# Mutating a nanobody against a FlgD/Vpr Ig-like domain

The target was a bacterial FlgD/Vpr Ig-like domain-containing protein.

Target sequence: MERTGEYAVRPARHRLYQNSPNPFNEKTTIRFEIPQTGLVSLCIYNVSGQLLRELMHGYRNAGCYRVTWDGRDSLGRSVASGVYFYSLKATGYRETRKMVLLR

Starting nanobody, numbered sequentially along the chain: QVQLQESGGGLVQAGGSLRLSCAASGGVSSIASMAWFRQAPGKAREFAAGIRVITEYTDYEDSVKGRFTISRDNAKNTMYLQMNSLKPEDTAVYYCAADQGFGDRGLSKEEDYDYWGKGTQVTVSS

Folding the sequences together gives this model.
Amino acid sequence: MERTGEYAVRPARHRLYQNSPNPFNEKTTIRFEIPQTGLVSLCIYNVSGQLLRELMHGYRNAGCYRVTWDGRDSLGRSVASGVYFYSLKATGYRETRKMVLLR
Amino acid sequence: QVQLQESGGGLVQAGGSLRLSCAASGGVSSIASMAWFRQAPGKAREFAAGIRVITEYTDYEDSVKGRFTISRDNAKNTMYLQMNSLKPEDTAVYYCAADQGFGDRGLSKEEDYDYWGKGTQVTVSS
Repeated sequence: MERTGEYAVRPARHRLYQNSPNPFNEKTTIRFEIPQTGLVSLCIYNVSGQLLRELMHGYRNAGCYRVTWDGRDSLGRSVASGVYFYSLKATGYRETRKMVLLR
Repeated sequence: QVQLQESGGGLVQAGGSLRLSCAASGGVSSIASMAWFRQAPGKAREFAAGIRVITEYTDYEDSVKGRFTISRDNAKNTMYLQMNSLKPEDTAVYYCAADQGFGDRGLSKEEDYDYWGKGTQVTVSS
């Protein structure tokens, strides 16, 4: 379970951070902030735009979040080395960033 | 509080089609996923199909793949199940369910759904 709404200070705006480590070989952590309670999704896509994994979906309180991706798709299969994208969607907000997997 | 109302059930001949509807009302802005479950006489309630509100990702139980299609009209907060090529084995009470995304990350786990309709009977005669 990701840490939700535990911070004393509510974020003032949406923010999607660069994953760390990047590049990564086994797992990476993605941080983001949402300033208002609502529906949120954080998804992994390949370069063709195919959805590989939903790391988070659902109704979430305003707060700061950290989510780990282990380089596996929705069926638990390891994906190949390469470039991948993670996309945060929330009410009125969408941002996508690039990450690099090197196995 | 979210309320779900199923409709569209009934009696149909094998090989026929039905379209089920599930209208959501109340706190609908908090619904992250919706699904259809079904319960045949004397059996446990089982997943049939599910859909994510944001991404529109869908999942189906193997025995209905290719025959059932789940969809959603976001403007009407209504989910549909188009059931084609119906078989007597599809006879069941069909329940609409909705969740806020706090449970398991898959669509198929009954325990992840917070809100349930009363169900609609589908009977497929041979």

All structures and binding outcomes here were computed, and none was tested by experiment.

## Candidate 1: Y57R and Q100H

Binder Tyr57, in CDR2, had no stable contact, while Gln100, in CDR3, shared a backbone hydrogen bond with target Tyr59. Y57R with Q100H was predicted to make the binder more potent, and this became the current lead.

Binder Arg57 formed a salt bridge with target Glu54, and His100 kept the backbone bond. Binder Phe102 and Gly103 gained backbone bonds to target His57. Charge pairing and closer backbone pairing may both have helped.

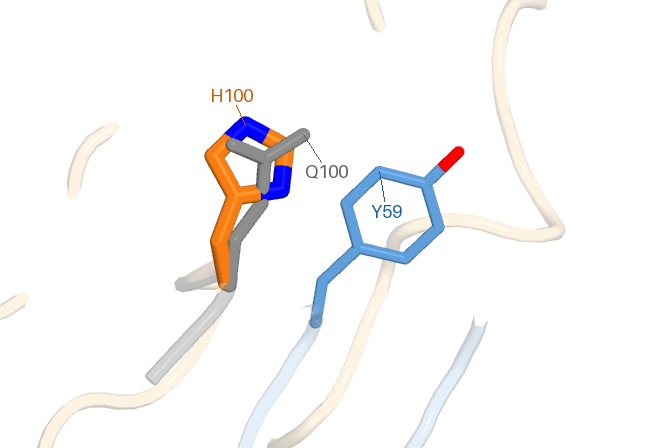
Q100H beside target Tyr59, with the old side chain gray, the new one orange and the target blue. Dashes in these pictures mark polar contacts in a single prediction; a bond that most other predictions lack is treated as absent in the text.

## Candidate 2: F102T and L107Y

In CDR3, Phe102 bonded backbone to backbone with target His57, and Leu107 had no lasting contact. Incorporating F102T and L107Y boosted predicted affinity, so both were kept.

Binder Thr102 rested against target Tyr59, while Tyr107 found no steady partner. In CDR2, Ile54 gained a backbone hydrogen bond to target His57, and Thr55 a hydrogen bond to target Glu54. This closer CDR2 fit perhaps outweighed the salt bridges lost by binder Arg57 and Asp104.

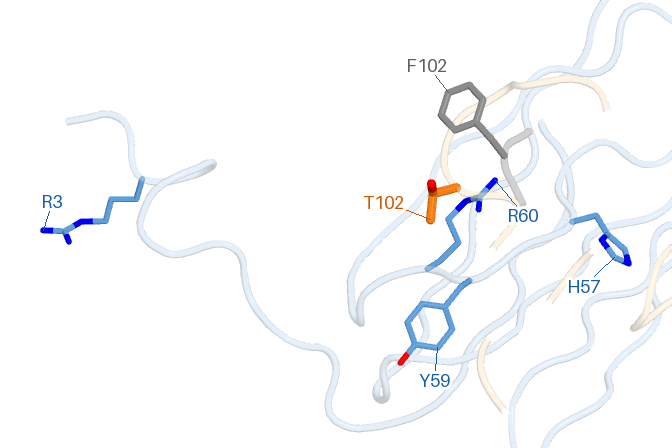
F102T with target His57, Tyr59 and Arg60.

## Candidate 3: S30N and I54L

Ser30, in CDR1, lay against target Tyr59, and binder Ile54 nestled among target Leu39, Val40, Ser41, His57 and Lys89. Given S30N and I54L, binding was expected to fall far short of the current lead.

No reliable bound structure emerged. Leucine branches farther from the backbone than isoleucine and may have fitted this patch poorly, though S30N could also have been responsible.

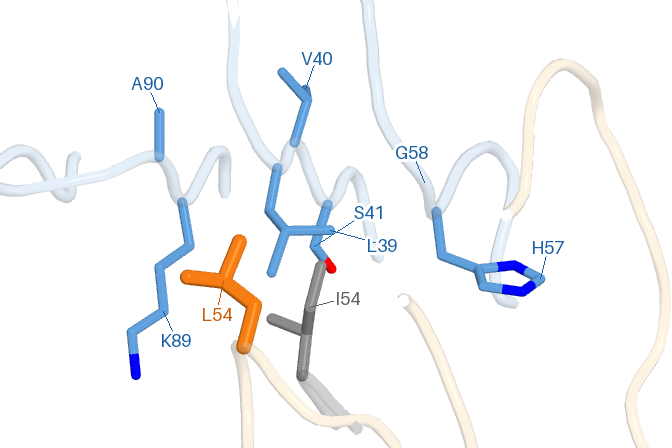
I54L among target Leu39, Val40, Ser41, His57 and Lys89.

## Candidate 4: S30L and T102F

Binder Ser30 and Thr102 both leaned on target Tyr59. In the prediction, S30L with T102F appeared highly detrimental to binding.

The complex was too uncertain to read contacts from. Two larger side chains might have crowded the target's tyrosine, although earlier designs had accommodated Phe102.

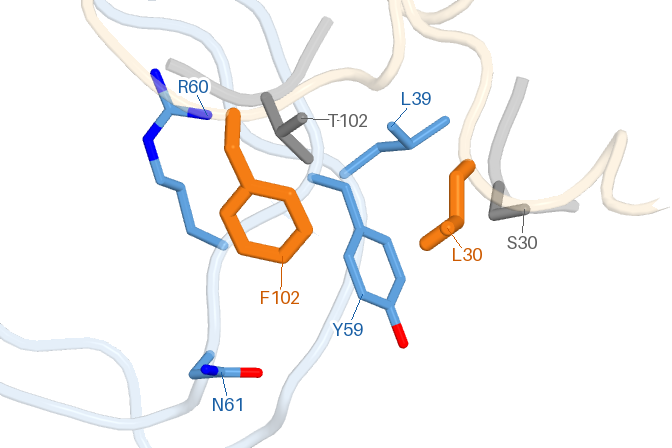
T102F and S30L with target Leu39, Tyr59, Arg60 and Asn61.

## Candidate 5: A32D and I54M

Ala32, in CDR1, touched target Gly58, and binder Ile54 covered the patch around target Val40. Modelled binding after A32D and I54M was far worse than that of the current lead.

Asp32 hydrogen-bonded to target His57, while Met54 no longer reached target Ser41 or His57. Binder Thr55 and His100 lost their backbone bonds to the target. A charge in a snug spot, or a longer, unbranched side chain, may have shifted the loops.

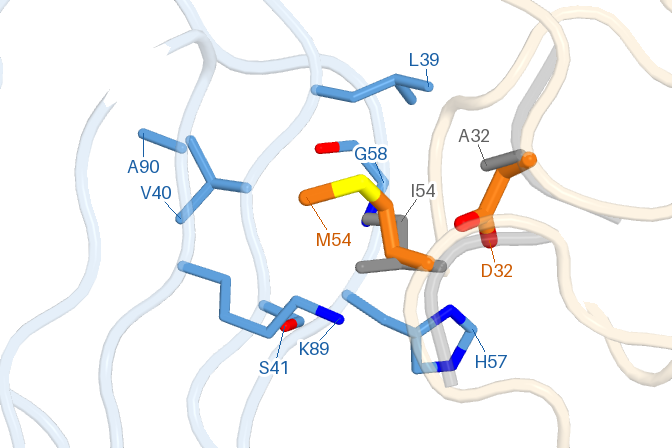
I54M and A32D with target Leu39, Val40, His57, Gly58 and Lys89.

## Candidate 6: D112N and D114A

Neither Asp112 nor Asp114, late in CDR3, held a steady contact. D112N with D114A rendered the binder more potent in the prediction, making this the current lead.

The new residues also stayed off the target. However, binder Asp104 regained its salt bridge to target Arg53 and added a backbone hydrogen bond to target Glu54, while some contacts faded, including binder Ile54 with target Lys89. Removing negative charge may have repositioned CDR3, but no direct contact explained the gain.

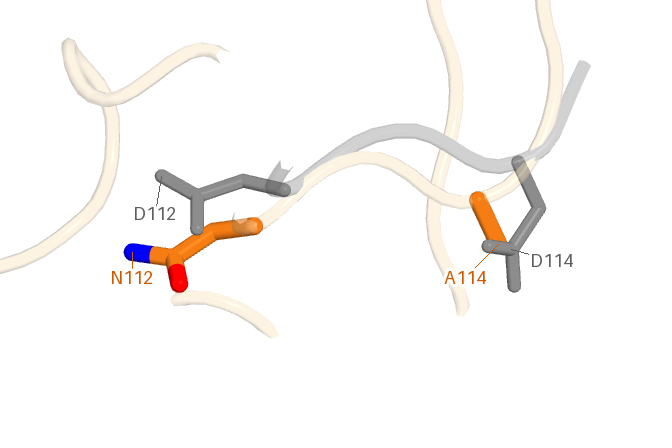
D112N and D114A, with no target residue near enough to draw.

## Candidate 7: D104Y and R105K

Binder Asp104 held the salt bridge to target Arg53. Its neighbor Arg105 touched that same arginine and hydrogen-bonded to the backbone of target Asp73. Incorporating D104Y and R105K reduced predicted affinity.

Tyr104 touched only target Met1, and Lys105 had no stable partner. Tyrosine cannot replace aspartate's charge pairing, which plausibly contributed.

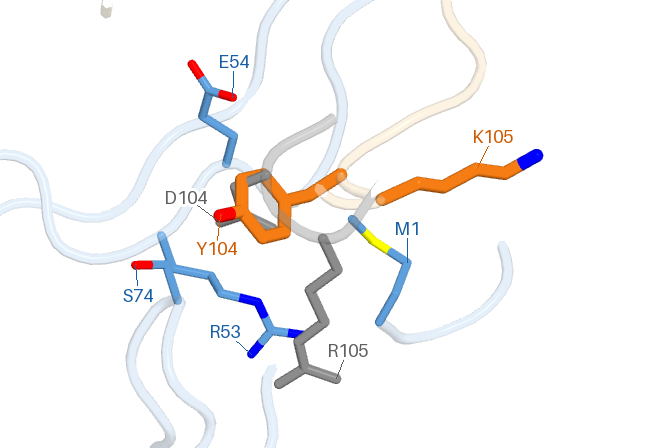
D104Y and R105K with target Met1, Arg53, Glu54 and Ser74, the old binder overlaid on the new pose.

## Candidate 8: S30R and I54F

Binder Ser30 met target Tyr59, and Ile54 met target Leu39, Val40, Ser41 and His57. With S30R and I54F, the candidate was expected to bind far less well than the current lead.

Arg30 still touched the tyrosine. Phe54 reached target Lys89 and Ala90 but gave up Ser41 and the backbone bond to His57. Binder Thr55 and Asp104 also lost contacts, suggesting that added bulk had displaced the loops.

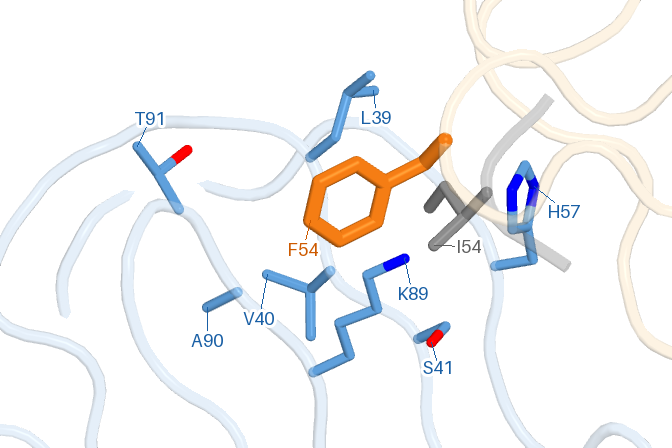
I54F with target Leu39, Val40, Ser41, His57, Lys89 and Ala90.

## Candidate 9: R52Y and R105H

Arg52, in CDR2, formed a salt bridge with target Glu54 and lay against target His57, while binder Arg105 bonded to target Asp73. R52Y with R105H appeared severely detrimental to computed binding.

The binder could not be placed with confidence. Losing the positive charge facing target Glu54 was a plausible cause, though it was never tested alone.

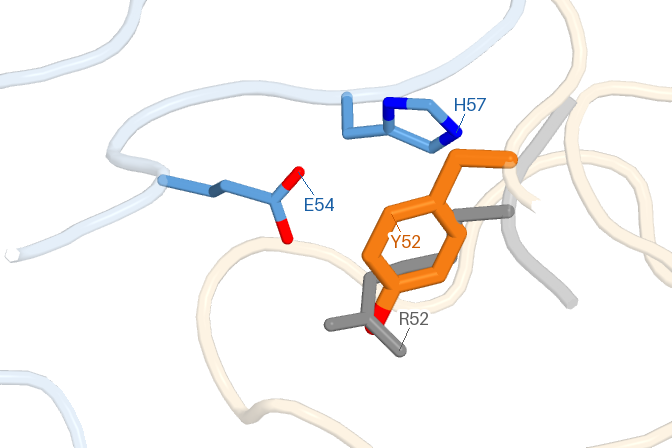
R52Y with target Glu54 and His57.

## Candidate 10: S30F and D104N

Binder Ser30 sat against target Tyr59, and Asp104 engaged target Arg53, Glu54 and Ser74. Predicted binding after S30F and D104N was much worse than the current lead's.

There was no trustworthy arrangement to inspect. Asparagine keeps aspartate's shape without its charge, and phenylalanine dwarfs serine, so either could have hurt.

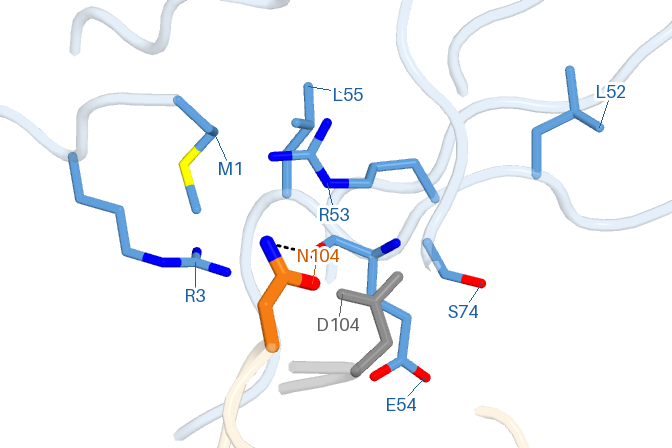
D104N with target Arg53, Glu54, Leu55 and Ser74.

## Candidate 11: I31L and R105L

Ile31, in CDR1, only grazed target Leu39, while binder Arg105 contacted target Arg53 and Asp73. I31L with R105L left predicted potency about the same, and the current lead stayed.

Leu31 remained peripheral, and Leu105 lay against target Arg53 and Ser74. Relief from repulsion between the two arginines may have offset the lost hydrogen bond.

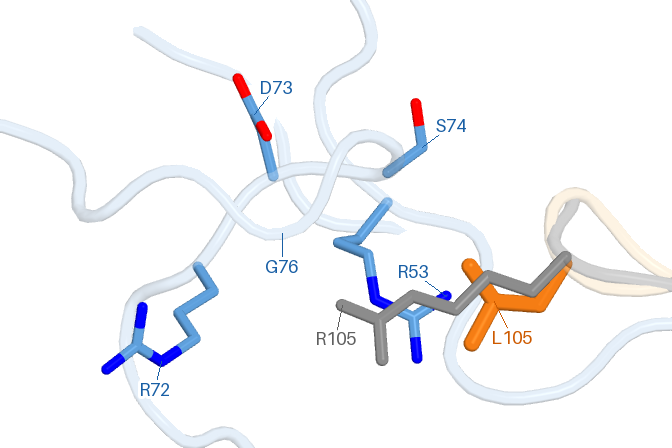
R105L with target Arg53, Arg72, Asp73 and Ser74.

## Candidate 12: T55R and G103M

Binder Thr55 hydrogen-bonded to target Glu54 and His57, which binder Gly103 merely brushed. Incorporating T55R and G103M sharply reduced predicted affinity.

No dependable binding mode was found. Long side chains may have been too large for these positions, and replacing glycine could also have restricted the CDR3 backbone.

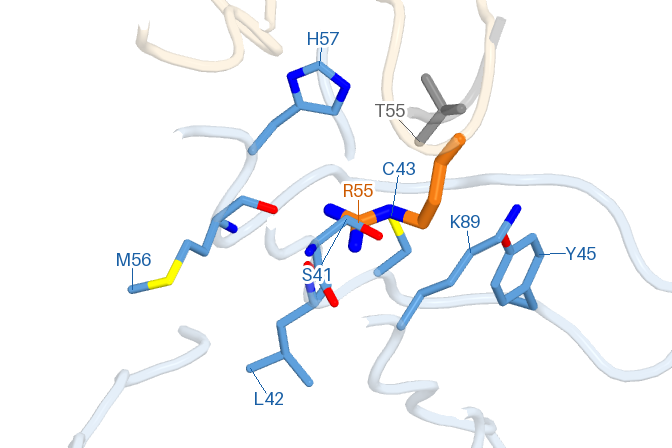
T55R overlaid on the earlier design's pose, with target Ser41, Cys43, His57 and Lys89.

## Candidate 13: I31P and T55L

Binder Ile31 skimmed target Leu39, and Thr55 made polar contacts with target Glu54 and His57. Given I31P and T55L, binding was expected to fall well below the current lead's.

The binder's placement was uncertain. Leucine lacks threonine's hydrogen-bonding hydroxyl, and proline may have distorted CDR1.

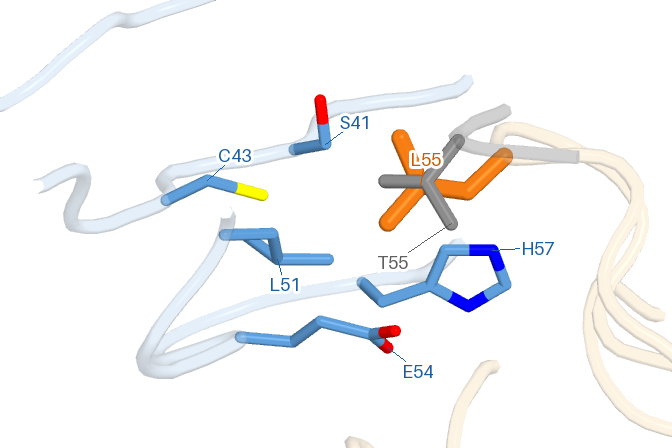
T55L with target Ser41, Cys43, Glu54 and His57.

## Candidate 14: S30D and R105M

Binder Ser30 touched target Tyr59, and Arg105 reached target Arg53 and Asp73. S30D with R105M appeared strongly detrimental to modelled binding.

Asp30 stayed on the tyrosine, and Met105 touched only target Ser74. Target Glu54 regained a salt bridge with binder Arg57 but lost its packing with Thr55 and a backbone bond with Asp104. Since leucine had been tolerated at binder position 105, S30D was the likelier cause.

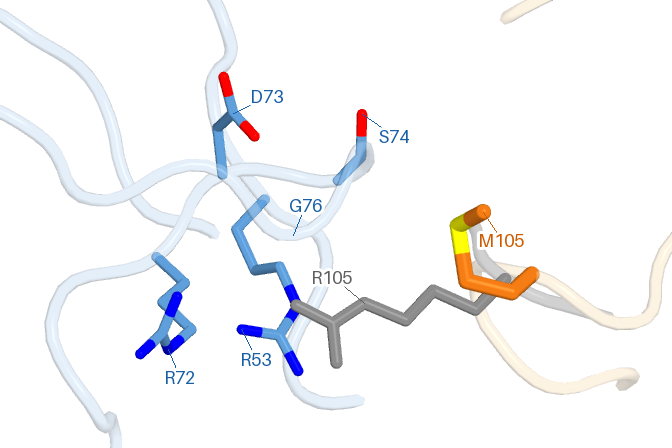
R105M with target Arg53, Arg72, Asp73 and Ser74.

## Candidate 15: I54T and R105W

Binder Ile54 covered target Leu39 and Val40, while Arg105 lay beside target Arg53. Computed binding after I54T and R105W was far worse than that of the current lead.

The prediction gave no convincing complex. Threonine branches like isoleucine but offers less nonpolar surface, and tryptophan may have been too bulky.

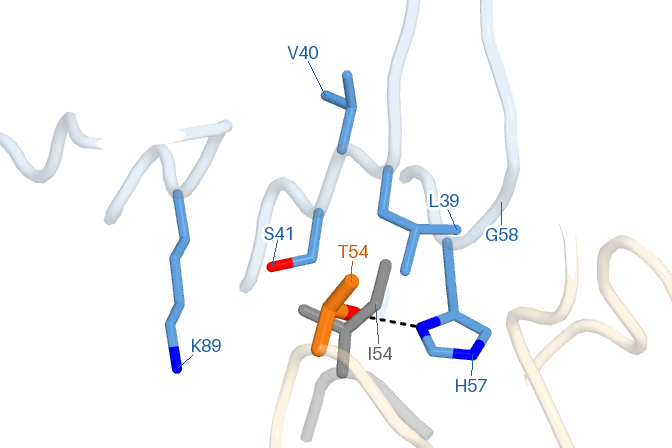
I54T with target Leu39, Val40, Ser41 and His57.

## Candidate 16: I54L and G101R

Besides filling its patch, binder Ile54 made a backbone bond to target His57. Gly101, in CDR3, lightly touched target His57 and Gly58. I54L with G101R was predicted to render the binder far less potent.

Leu54 made its backbone bond to target Lys89 instead, and binder Thr55 lost its hydrogen bonds. Arg101 pressed against target Gly58 and Arg60. Both a shifted CDR2 and repulsion between arginines could have contributed.

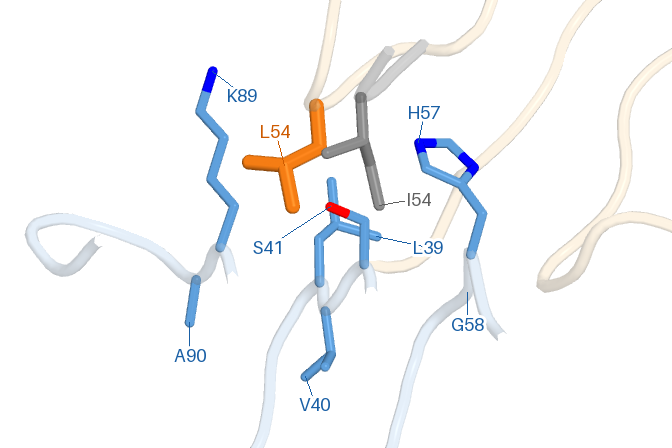
I54L with target Leu39, Val40, Ser41, His57 and Lys89.

## The resulting design and what the target wants

Candidate 6 was the best overall, carrying Y57R, Q100H, F102T, L107Y, D112N and D114A. Its predicted binding was far better than the starting nanobody's, and its interface was modelled with confidence.

Final sequence: QVQLQESGGGLVQAGGSLRLSCAASGGVSSIASMAWFRQAPGKAREFAAGIRVITERTDYEDSVKGRFTISRDNAKNTMYLQMNSLKPEDTAVYYCAADHGTGDRGYSKEENYAYWGKGTQVTVSS

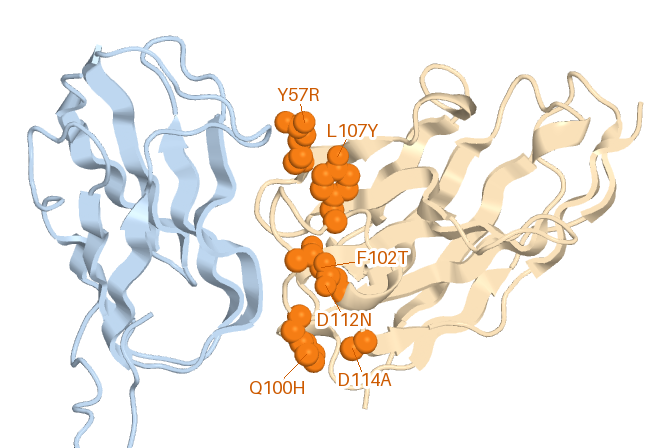
The final complex, with the target pale blue, the binder pale orange and the mutated side chains as orange spheres.

The predictions favored a CDR2 with positively charged Arg52 facing target Glu54, nonpolar Ile54 on target Leu39, Val40 and Ser41, and small, polar Thr55 bonding to target Glu54 and His57. In CDR3, they favored a backbone bond from position 100 to target Tyr59, and acidic Asp104 opposite target Arg53. In CDR1, small Ser30 and Ala32 suited target Tyr59 and Gly58. Binder positions 31 and 105 tolerated leucine, and neutralizing 112 and 114 together helped.

Every candidate that replaced binder Ser30, Ile54 or Thr55 fared far worse, even with a swap as mild as isoleucine to leucine. Mutations came in pairs, so individual blame remained an inference. On balance, the predictions favored keeping those residues, preserving the charges at binder positions 52 and 104, and avoiding long side chains in place of binder Gly101 and Gly103.